Biochemist: What are the two sequences?

Structural biologist: The target is a DUF4255 domain-containing protein from Cytophagales: MIYSAVSVIAELANDYITKRFGQSEEKVIVSNIVNPDGSMAVTEPDKIILSLVNLQQETVNQKNHSGNTYRPINMNLFLLFSASFNDGNYAEGLRYLSAVISFFQAHKVMNHRNTPELDNSVDKLTFEIVNQDLQNLSHLWGTIGGKYLPSILYKVRMVTFQEGVLTSNDVPFSGFGTNF

The starting design is a 76-residue minibinder: SSKLAALLKEFFALADGDDVSDEVKAKVEELLDAIIDELAELAESGNMQKVLYIFNAVFAHMYRFERRRKAKKKNQ

The two are predicted to dock like this:
Amino acid sequence: MIYSAVSVIAELANDYITKRFGQSEEKVIVSNIVNPDGSMAVTEPDKIILSLVNLQQETVNQKNHSGNTYRPINMNLFLLFSASFNDGNYAEGLRYLSAVISFFQAHKVMNHRNTPELDNSVDKLTFEIVNQDLQNLSHLWGTIGGKYLPSILYKVRMVTFQEGVLTSNDVPFSGFGTNF
Amino acid sequence: SSKLAALLKEFFALADGDDVSDEVKAKVEELLDAIIDELAELAESGNMQKVLYIFNAVFAHMYRFERRRKAKKKNQ
Repeated sequence: MIYSAVSVIAELANDYITKRFGQSEEKVIVSNIVNPDGSMAVTEPDKIILSLVNLQQETVNQKNHSGNTYRPINMNLFLLFSASFNDGNYAEGLRYLSAVISFFQAHKVMNHRNTPELDNSVDKLTFEIVNQDLQNLSHLWGTIGGKYLPSILYKVRMVTFQEGVLTSNDVPFSGFGTNF
Repeated sequence: SSKLAALLKEFFALADGDDVSDEVKAKVEELLDAIIDELAELAESGNMQKVLYIFNAVFAHMYRFERRRKAKKKNQ
């Protein structure tokens, strides 16, 4: 579920970005930013590094048309897009980050109608840019442990199907298999 | 867990190797599915930082494996 969702996002973002910039190679790479030893995990220059930096479970009380209460599982995926470009290409890196924003403007909702590649257990993905104040930005990059990179953080809300009248407690969904 | 460590060792050995045949791809995907199942158990124990690190790492190695595979198909 989560792996396939990140894979679809990365694939579609790459298709959009490579077409927009006339590139033949993929520019978005899903990876950690640094290795445990502090070295860069991506050694290729001029890439957008896409990293899963947090997961949150969200349980929402909802009613169906019959008035019964359902508790679907919503997962919030926090995806960080970081521009790892050489110093001479810093402005180019910002152009690619702007293209990430444009990609999500063009793909506000991913569902099975417009994105047949979505895992069958996923109803839809919705996207929201996460505004970071300077303190939270400093904490994020302090935790990463590498050199600061220009970046954009997205919250991806993954809405899952419920099987029958089941709640999130009764049937785990695929992906990591549990809700914590 | 020792099961997760063994799965990761085998996954990285195959995913980083030169053999990108359909046979190896099938094995790499099988190992990936088993790793995702073990990450679910690790998440239940509350070790989220390790889960996120391993997720990004296996994804990156799978991505590089698929790129090498696509490149070999183009040259054939």

Biochemist: Where do they meet?

Structural biologist: The binder's third helix lies across the target's helical Tyr3, Val6 and Ser7, the strand from Ser51 to Leu55, and the loop around Asn32. Its second helix reaches target Tyr3 and Phe176. All structures and outcomes here are computed, not measured. Each design is compared with the parent, the best so far.

Biochemist: Take E44D+F55Q. Binder Glu44 has no steady contact, while Phe55 rests on target Ile2, Tyr3, Val6 and Leu52. Is this a worse binder than the parent?

Structural biologist: Yes, it is predicted to bind worse. Asp44 makes no steady contact either, and Gln55 keeps only target Leu52. A polar amide probably covers this hydrophobic patch poorly.

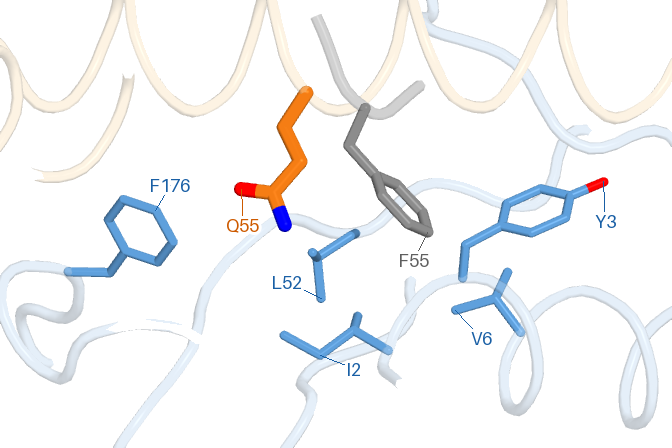
F55Q near target Ile2, Tyr3, Val6 and Leu52, with the old side chain gray, the new one orange and target residues blue. Only one of the repeated predictions is pictured each time, with dashes for its possible hydrogen bonds; the text goes by what most predictions agree on, which may be fewer bonds.

Biochemist: Binder Phe59 contacts target Tyr3, Val6, Ser7 and Val30, and Tyr63 hydrogen-bonds to target Glu26. Does F59E+Y63W leave binding unchanged?

Structural biologist: No, predicted binding drops sharply. Glu59 holds only target Tyr3, while Trp63 trades the Glu26 bond for packing against Ser7, Ala10 and Val30. Putting a charge on a largely nonpolar surface may be the main cost.

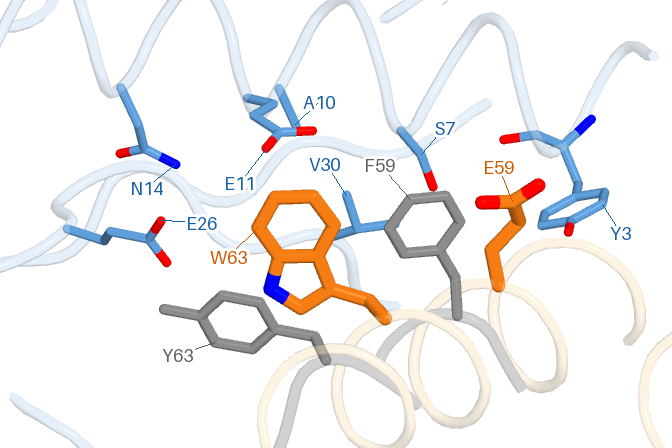
F59E+Y63W with target Tyr3, Ser7, Ala10, Glu26 and Val30.

Biochemist: L52T+F59I changes that phenylalanine along with binder Leu52, which lies along target residues 52 to 55. If built, would it beat the parent?

Structural biologist: Probably not; it is expected to fall far short. No reliable binding arrangement emerges, perhaps because two hydrophobic anchors shrink at once.

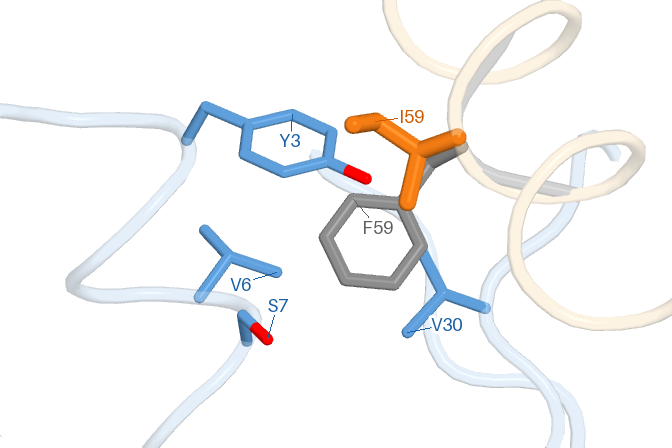
F59I laid onto the parent's pose, with target Tyr3, Val6, Ser7 and Val30.

Biochemist: Binder Leu32, on the second helix, touches target Tyr3, and Ala57 grazes target Asn32. Is L32I+A57I a stronger binder?

Structural biologist: No, much weaker in the prediction, and its placement is uncertain. Isoleucine branches close to the backbone and may fit these helical positions poorly.

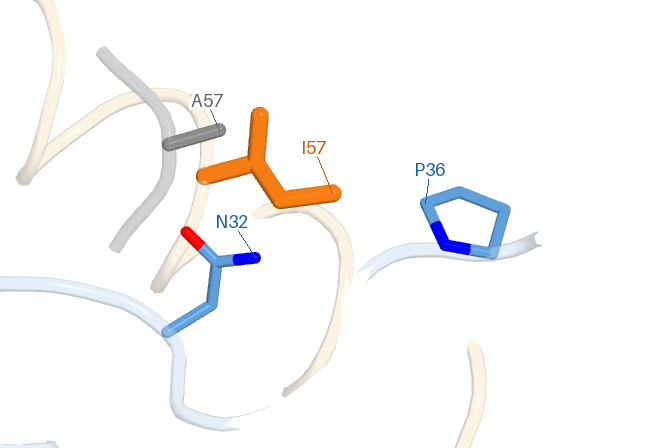
A57I beside target Asn32 and Pro36.

Biochemist: Binder Met48 leans on target Phe180, and Arg67 brushes target Glu25 and Glu26. Does M48Y+R67S weaken binding?

Structural biologist: Yes, the predicted loss is large, with no dependable pose. A rigid ring replaces flexible methionine and a positive charge near acidic residues disappears; either could matter.

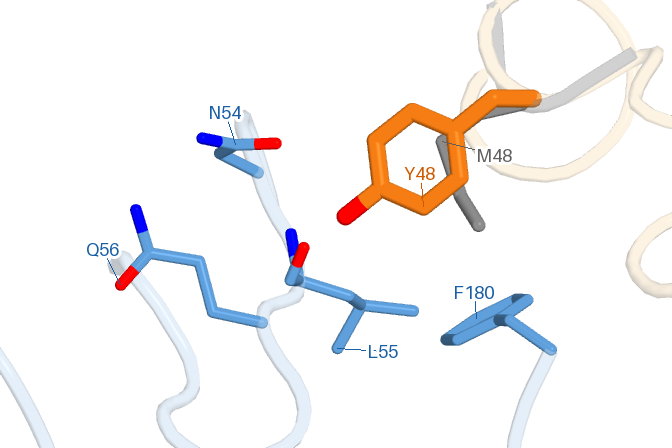
M48Y laid onto the parent's pose, with target Asn54, Leu55, Gln56 and Phe180.

Biochemist: Binder Leu39 contacts target Phe176, and Phe59 covers the patch around target Val6. Does L39I+F59I make the binder less effective?

Structural biologist: Yes, it is modelled as less effective. Ile39 has no steady partner, and Ile59 keeps target Tyr3 and Val6 but loses Ser7 and Val30. Hydrophobicity probably needs the ring's reach here too.

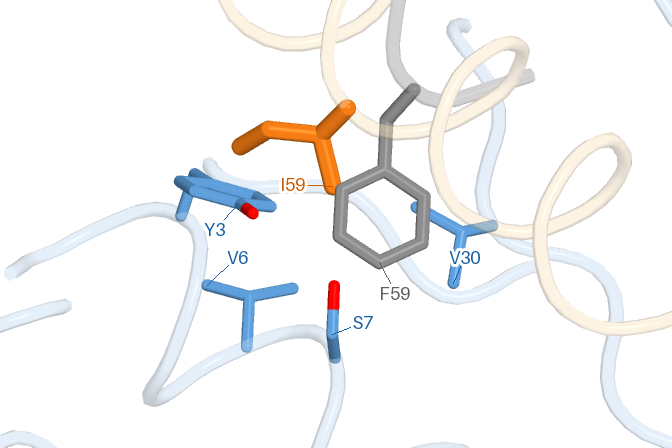
F59I with target Tyr3, Val6, Ser7 and Val30.

Biochemist: L52K+A57E alters the binder's leucine on the target strand and its alanine near target Asn32. Is it worse than the parent?

Structural biologist: Yes, far worse by prediction. The binder shifts, and although Glu57 hydrogen-bonds to target Asn32, Lys52 only skims the strand. I suspect the lost leucine packing.

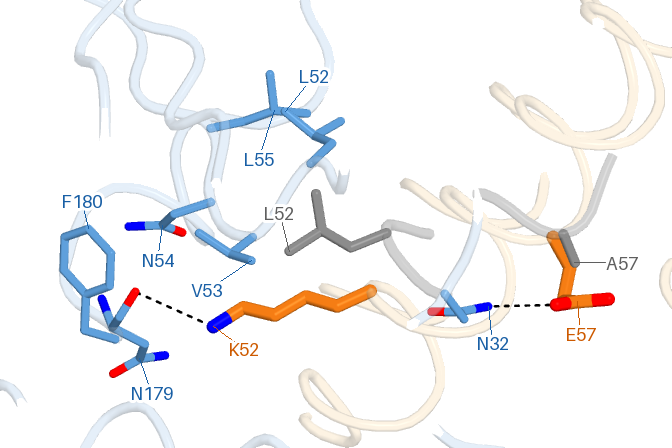
L52K+A57E with target Asn32, Leu52, Val53, Asn54 and Phe180.

Biochemist: Binder Met48 touches target Phe180. Tyr53 sits against target Asn32 and Pro36, with a backbone hydrogen bond to Asn32. Is binding unchanged by M48D+Y53L?

Structural biologist: No, computed binding falls steeply, and no trustworthy pose remains. A charge facing a phenyl ring and less cover for the loop are both plausible causes.

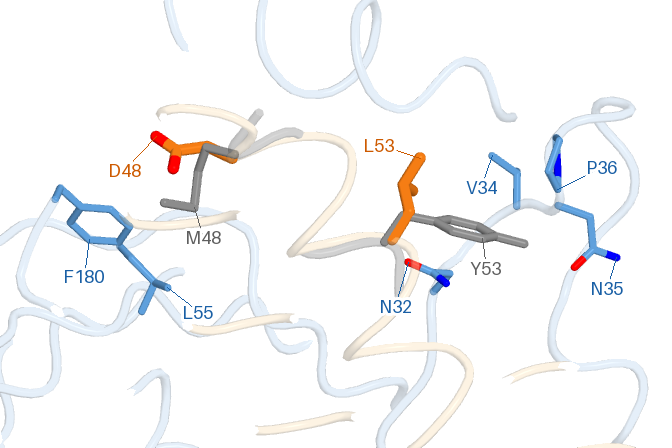
M48D+Y53L laid onto the parent's pose, with target Asn32, Pro36, Leu55 and Phe180.

Biochemist: Would L39D+R64K outdo the parent? Binder Leu39 meets target Phe176, and Arg64 just reaches target Ser31 and Ala41.

Structural biologist: Probably not; it is predicted to trail badly. The pose moves, Asp39 only grazes target Gln57, and Lys64 has no stable contact. Swapping a hydrophobic residue for a charged one seems the likelier disruption.

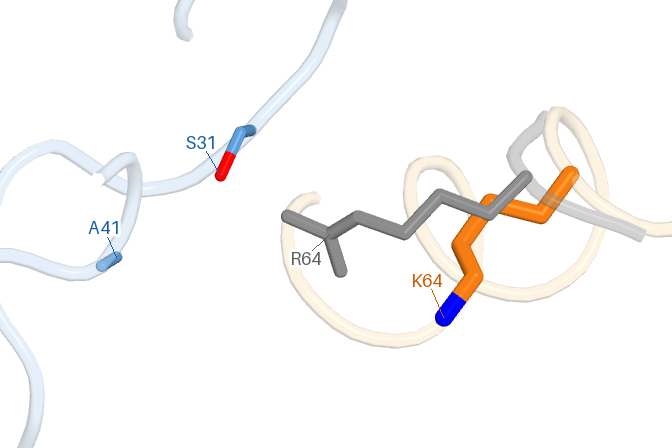
R64K near target Ser31 and Ala41.

Biochemist: M48T+R64Y replaces that same arginine and the binder's methionine on target Phe180. Is it stronger?

Structural biologist: No, it is predicted to be weaker. In a shifted pose, Tyr64 packs against target Val30 and hydrogen-bonds to its backbone, but Thr48 loses steady contact. The new contacts apparently don't repay the losses.

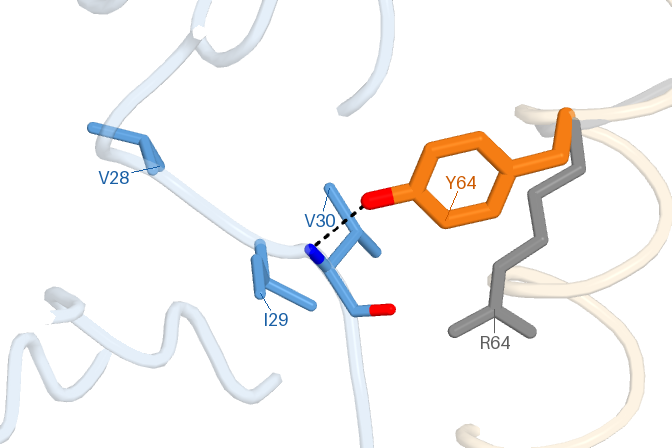
R64Y with target Val28, Ile29 and Val30, the parent laid onto the new pose.

Biochemist: Binder Lys25 has no steady partner, and Arg67 sits lightly by target Glu25 and Glu26. Does K25Y+R67K weaken binding?

Structural biologist: No, predicted binding is stronger, and this becomes the parent. Lys67 forms salt bridges with target Glu11 and Glu26, and binder Glu66 gains a hydrogen bond to target Tyr3, though Tyr63 loses its bond to Glu26. Tyr25 makes no steady contact, so charge pairing is the likelier explanation, but neither mutation appears alone.

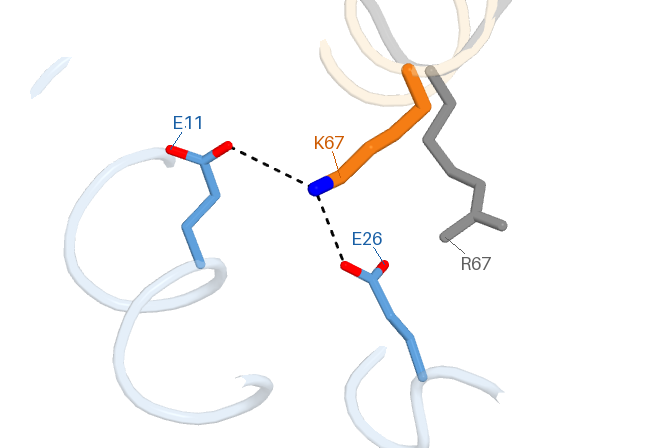
R67K with target Glu11 and Glu26, the earlier binder laid onto the new pose.

Biochemist: L52I+K67R changes that bridging lysine and binder Leu52, now on target Leu52, Val53 and Asn54. Is the binder less effective?

Structural biologist: Yes, less effective in the model. Ile52 keeps the same neighbors, but Arg67 pairs only with target Glu26, and binder Tyr53 lets go of target Asn32. Lysine may fit the acidic pair better, though isoleucine could share the blame.

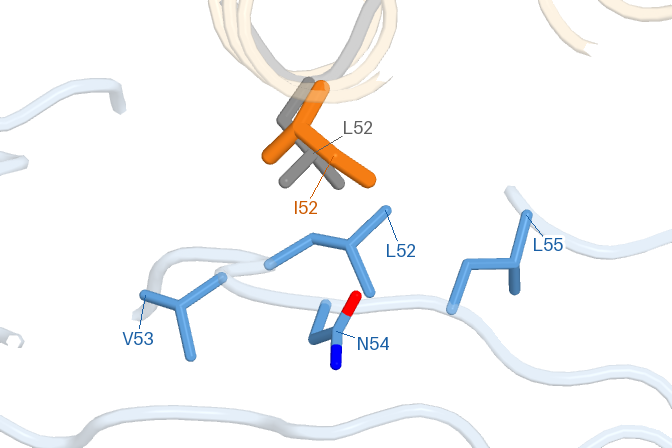
L52I along target Leu52, Val53, Asn54 and Leu55.

Biochemist: Binder Asn56 hydrogen-bonds to target Asn32 and the backbone of target Leu52, while Leu32 touches target Tyr3. Is L32I+N56S worse than the parent?

Structural biologist: Yes, it is predicted to be much worse, with no convincing pose. Serine is probably too short to link loop and strand, but L32I also appears in an earlier large loss.

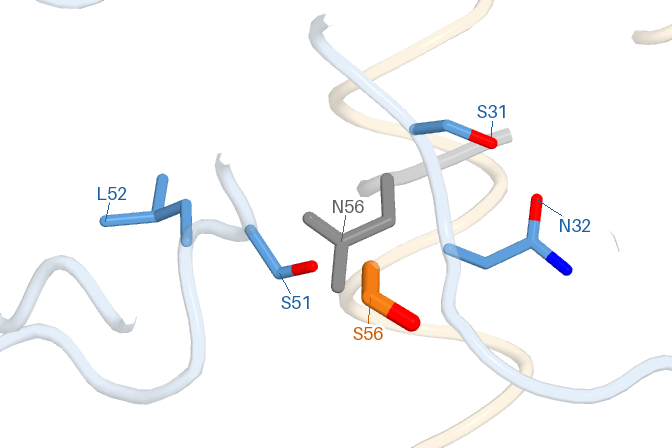
N56S with target Ser31, Asn32, Ser51 and Leu52.

Biochemist: In this parent, binder Phe55 lies on target Leu52 and Leu55, and Ala57 is just within reach of target Asn32. Does F55Y+A57E leave binding unchanged?

Structural biologist: No, predicted binding goes up, and both mutations pass into the new parent. Tyr55 keeps the aromatic packing, and Glu57 adds a hydrogen bond to target Asn32. That bond may help, which would point to Lys52 as the problem in L52K+A57E, but Tyr55 could also contribute.

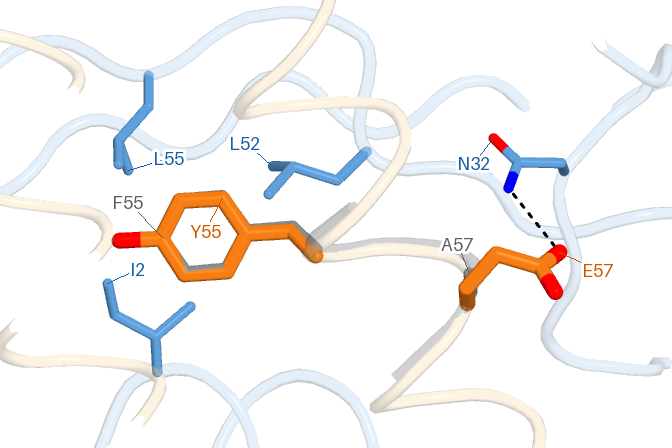
F55Y+A57E with target Ile2, Asn32, Leu52 and Leu55.

Biochemist: Binder Lys27 and Glu29, on the second helix, have no steady target contact. Would K27R+E29N beat the parent?

Structural biologist: Probably not; they are predicted to be about even, so the parent stays. Neither new side chain engages the target, which likely explains it.

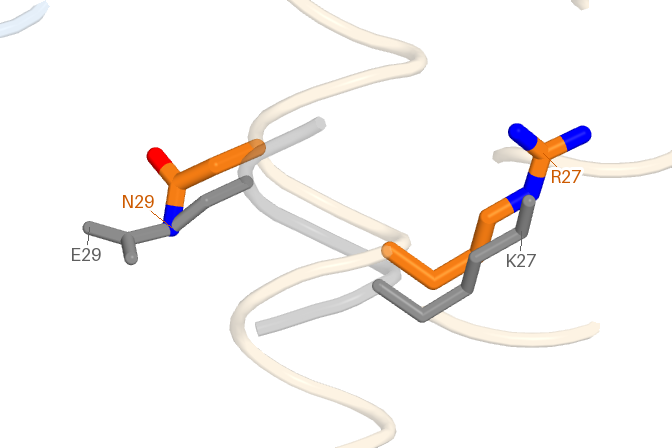
K27R+E29N, with no target residue close enough to draw.

Biochemist: L32T+N56S changes the binder's leucine on target Tyr3 and its asparagine linking target Asn32 and Leu52. Is it stronger?

Structural biologist: No, far weaker as computed, again without a reliable pose. Both designs containing Ser56 lose heavily, but both also replace Leu32, so the effects can't be separated.

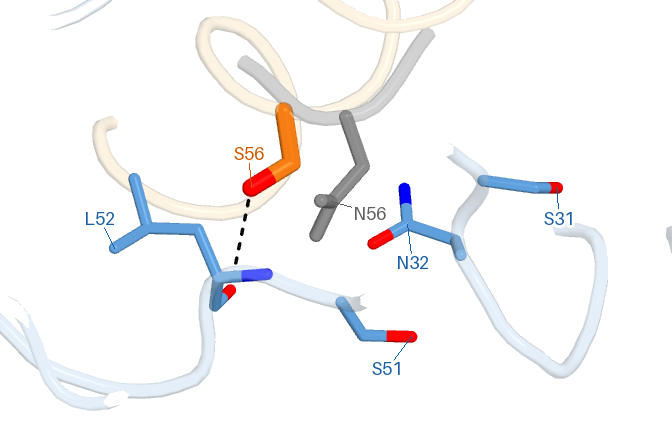
N56S among target Ser31, Asn32, Ser51 and Leu52.

Biochemist: Which design is best overall?

Structural biologist: The one carrying K25Y+F55Y+A57E+R67K. It has a confidently modelled interface and is predicted to bind far better than the start.

Its sequence is: SSKLAALLKEFFALADGDDVSDEVYAKVEELLDAIIDELAELAESGNMQKVLYIYNEVFAHMYRFEKRRKAKKKNQ

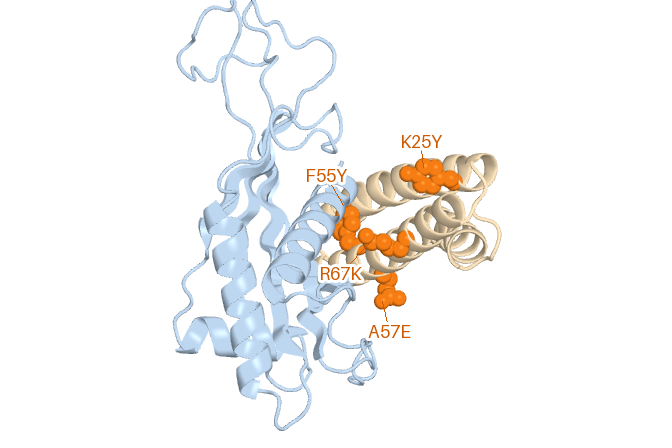
The final complex, with the target pale blue, the binder pale orange and the changed side chains as orange spheres.

Biochemist: So what does this target want from a binder?

Structural biologist: The predictions favor a hydrophobic center on the third helix: Leu52 against the target strand, an aromatic ring at 55 over target Leu52 and Leu55, and Phe59 on target Ile2, Tyr3 and Val6. Binder Leu32, Met48 and Tyr63 extend that packing. They also favor hydrogen bonds to target Asn32 from the Tyr53 backbone, Asn56 and Glu57, and lysines facing the acidic edge, where binder Lys67 finally pairs with target Glu26 and Lys70 with target Glu11.

Designs fare worse when they put charged or smaller polar residues at the hydrophobic positions, swap Leu32, Leu39, Leu52 or Phe59 for isoleucine, or shorten Asn56. Those are the changes to avoid, bearing in mind that every mutation comes paired with another, so each individual preference is an inference.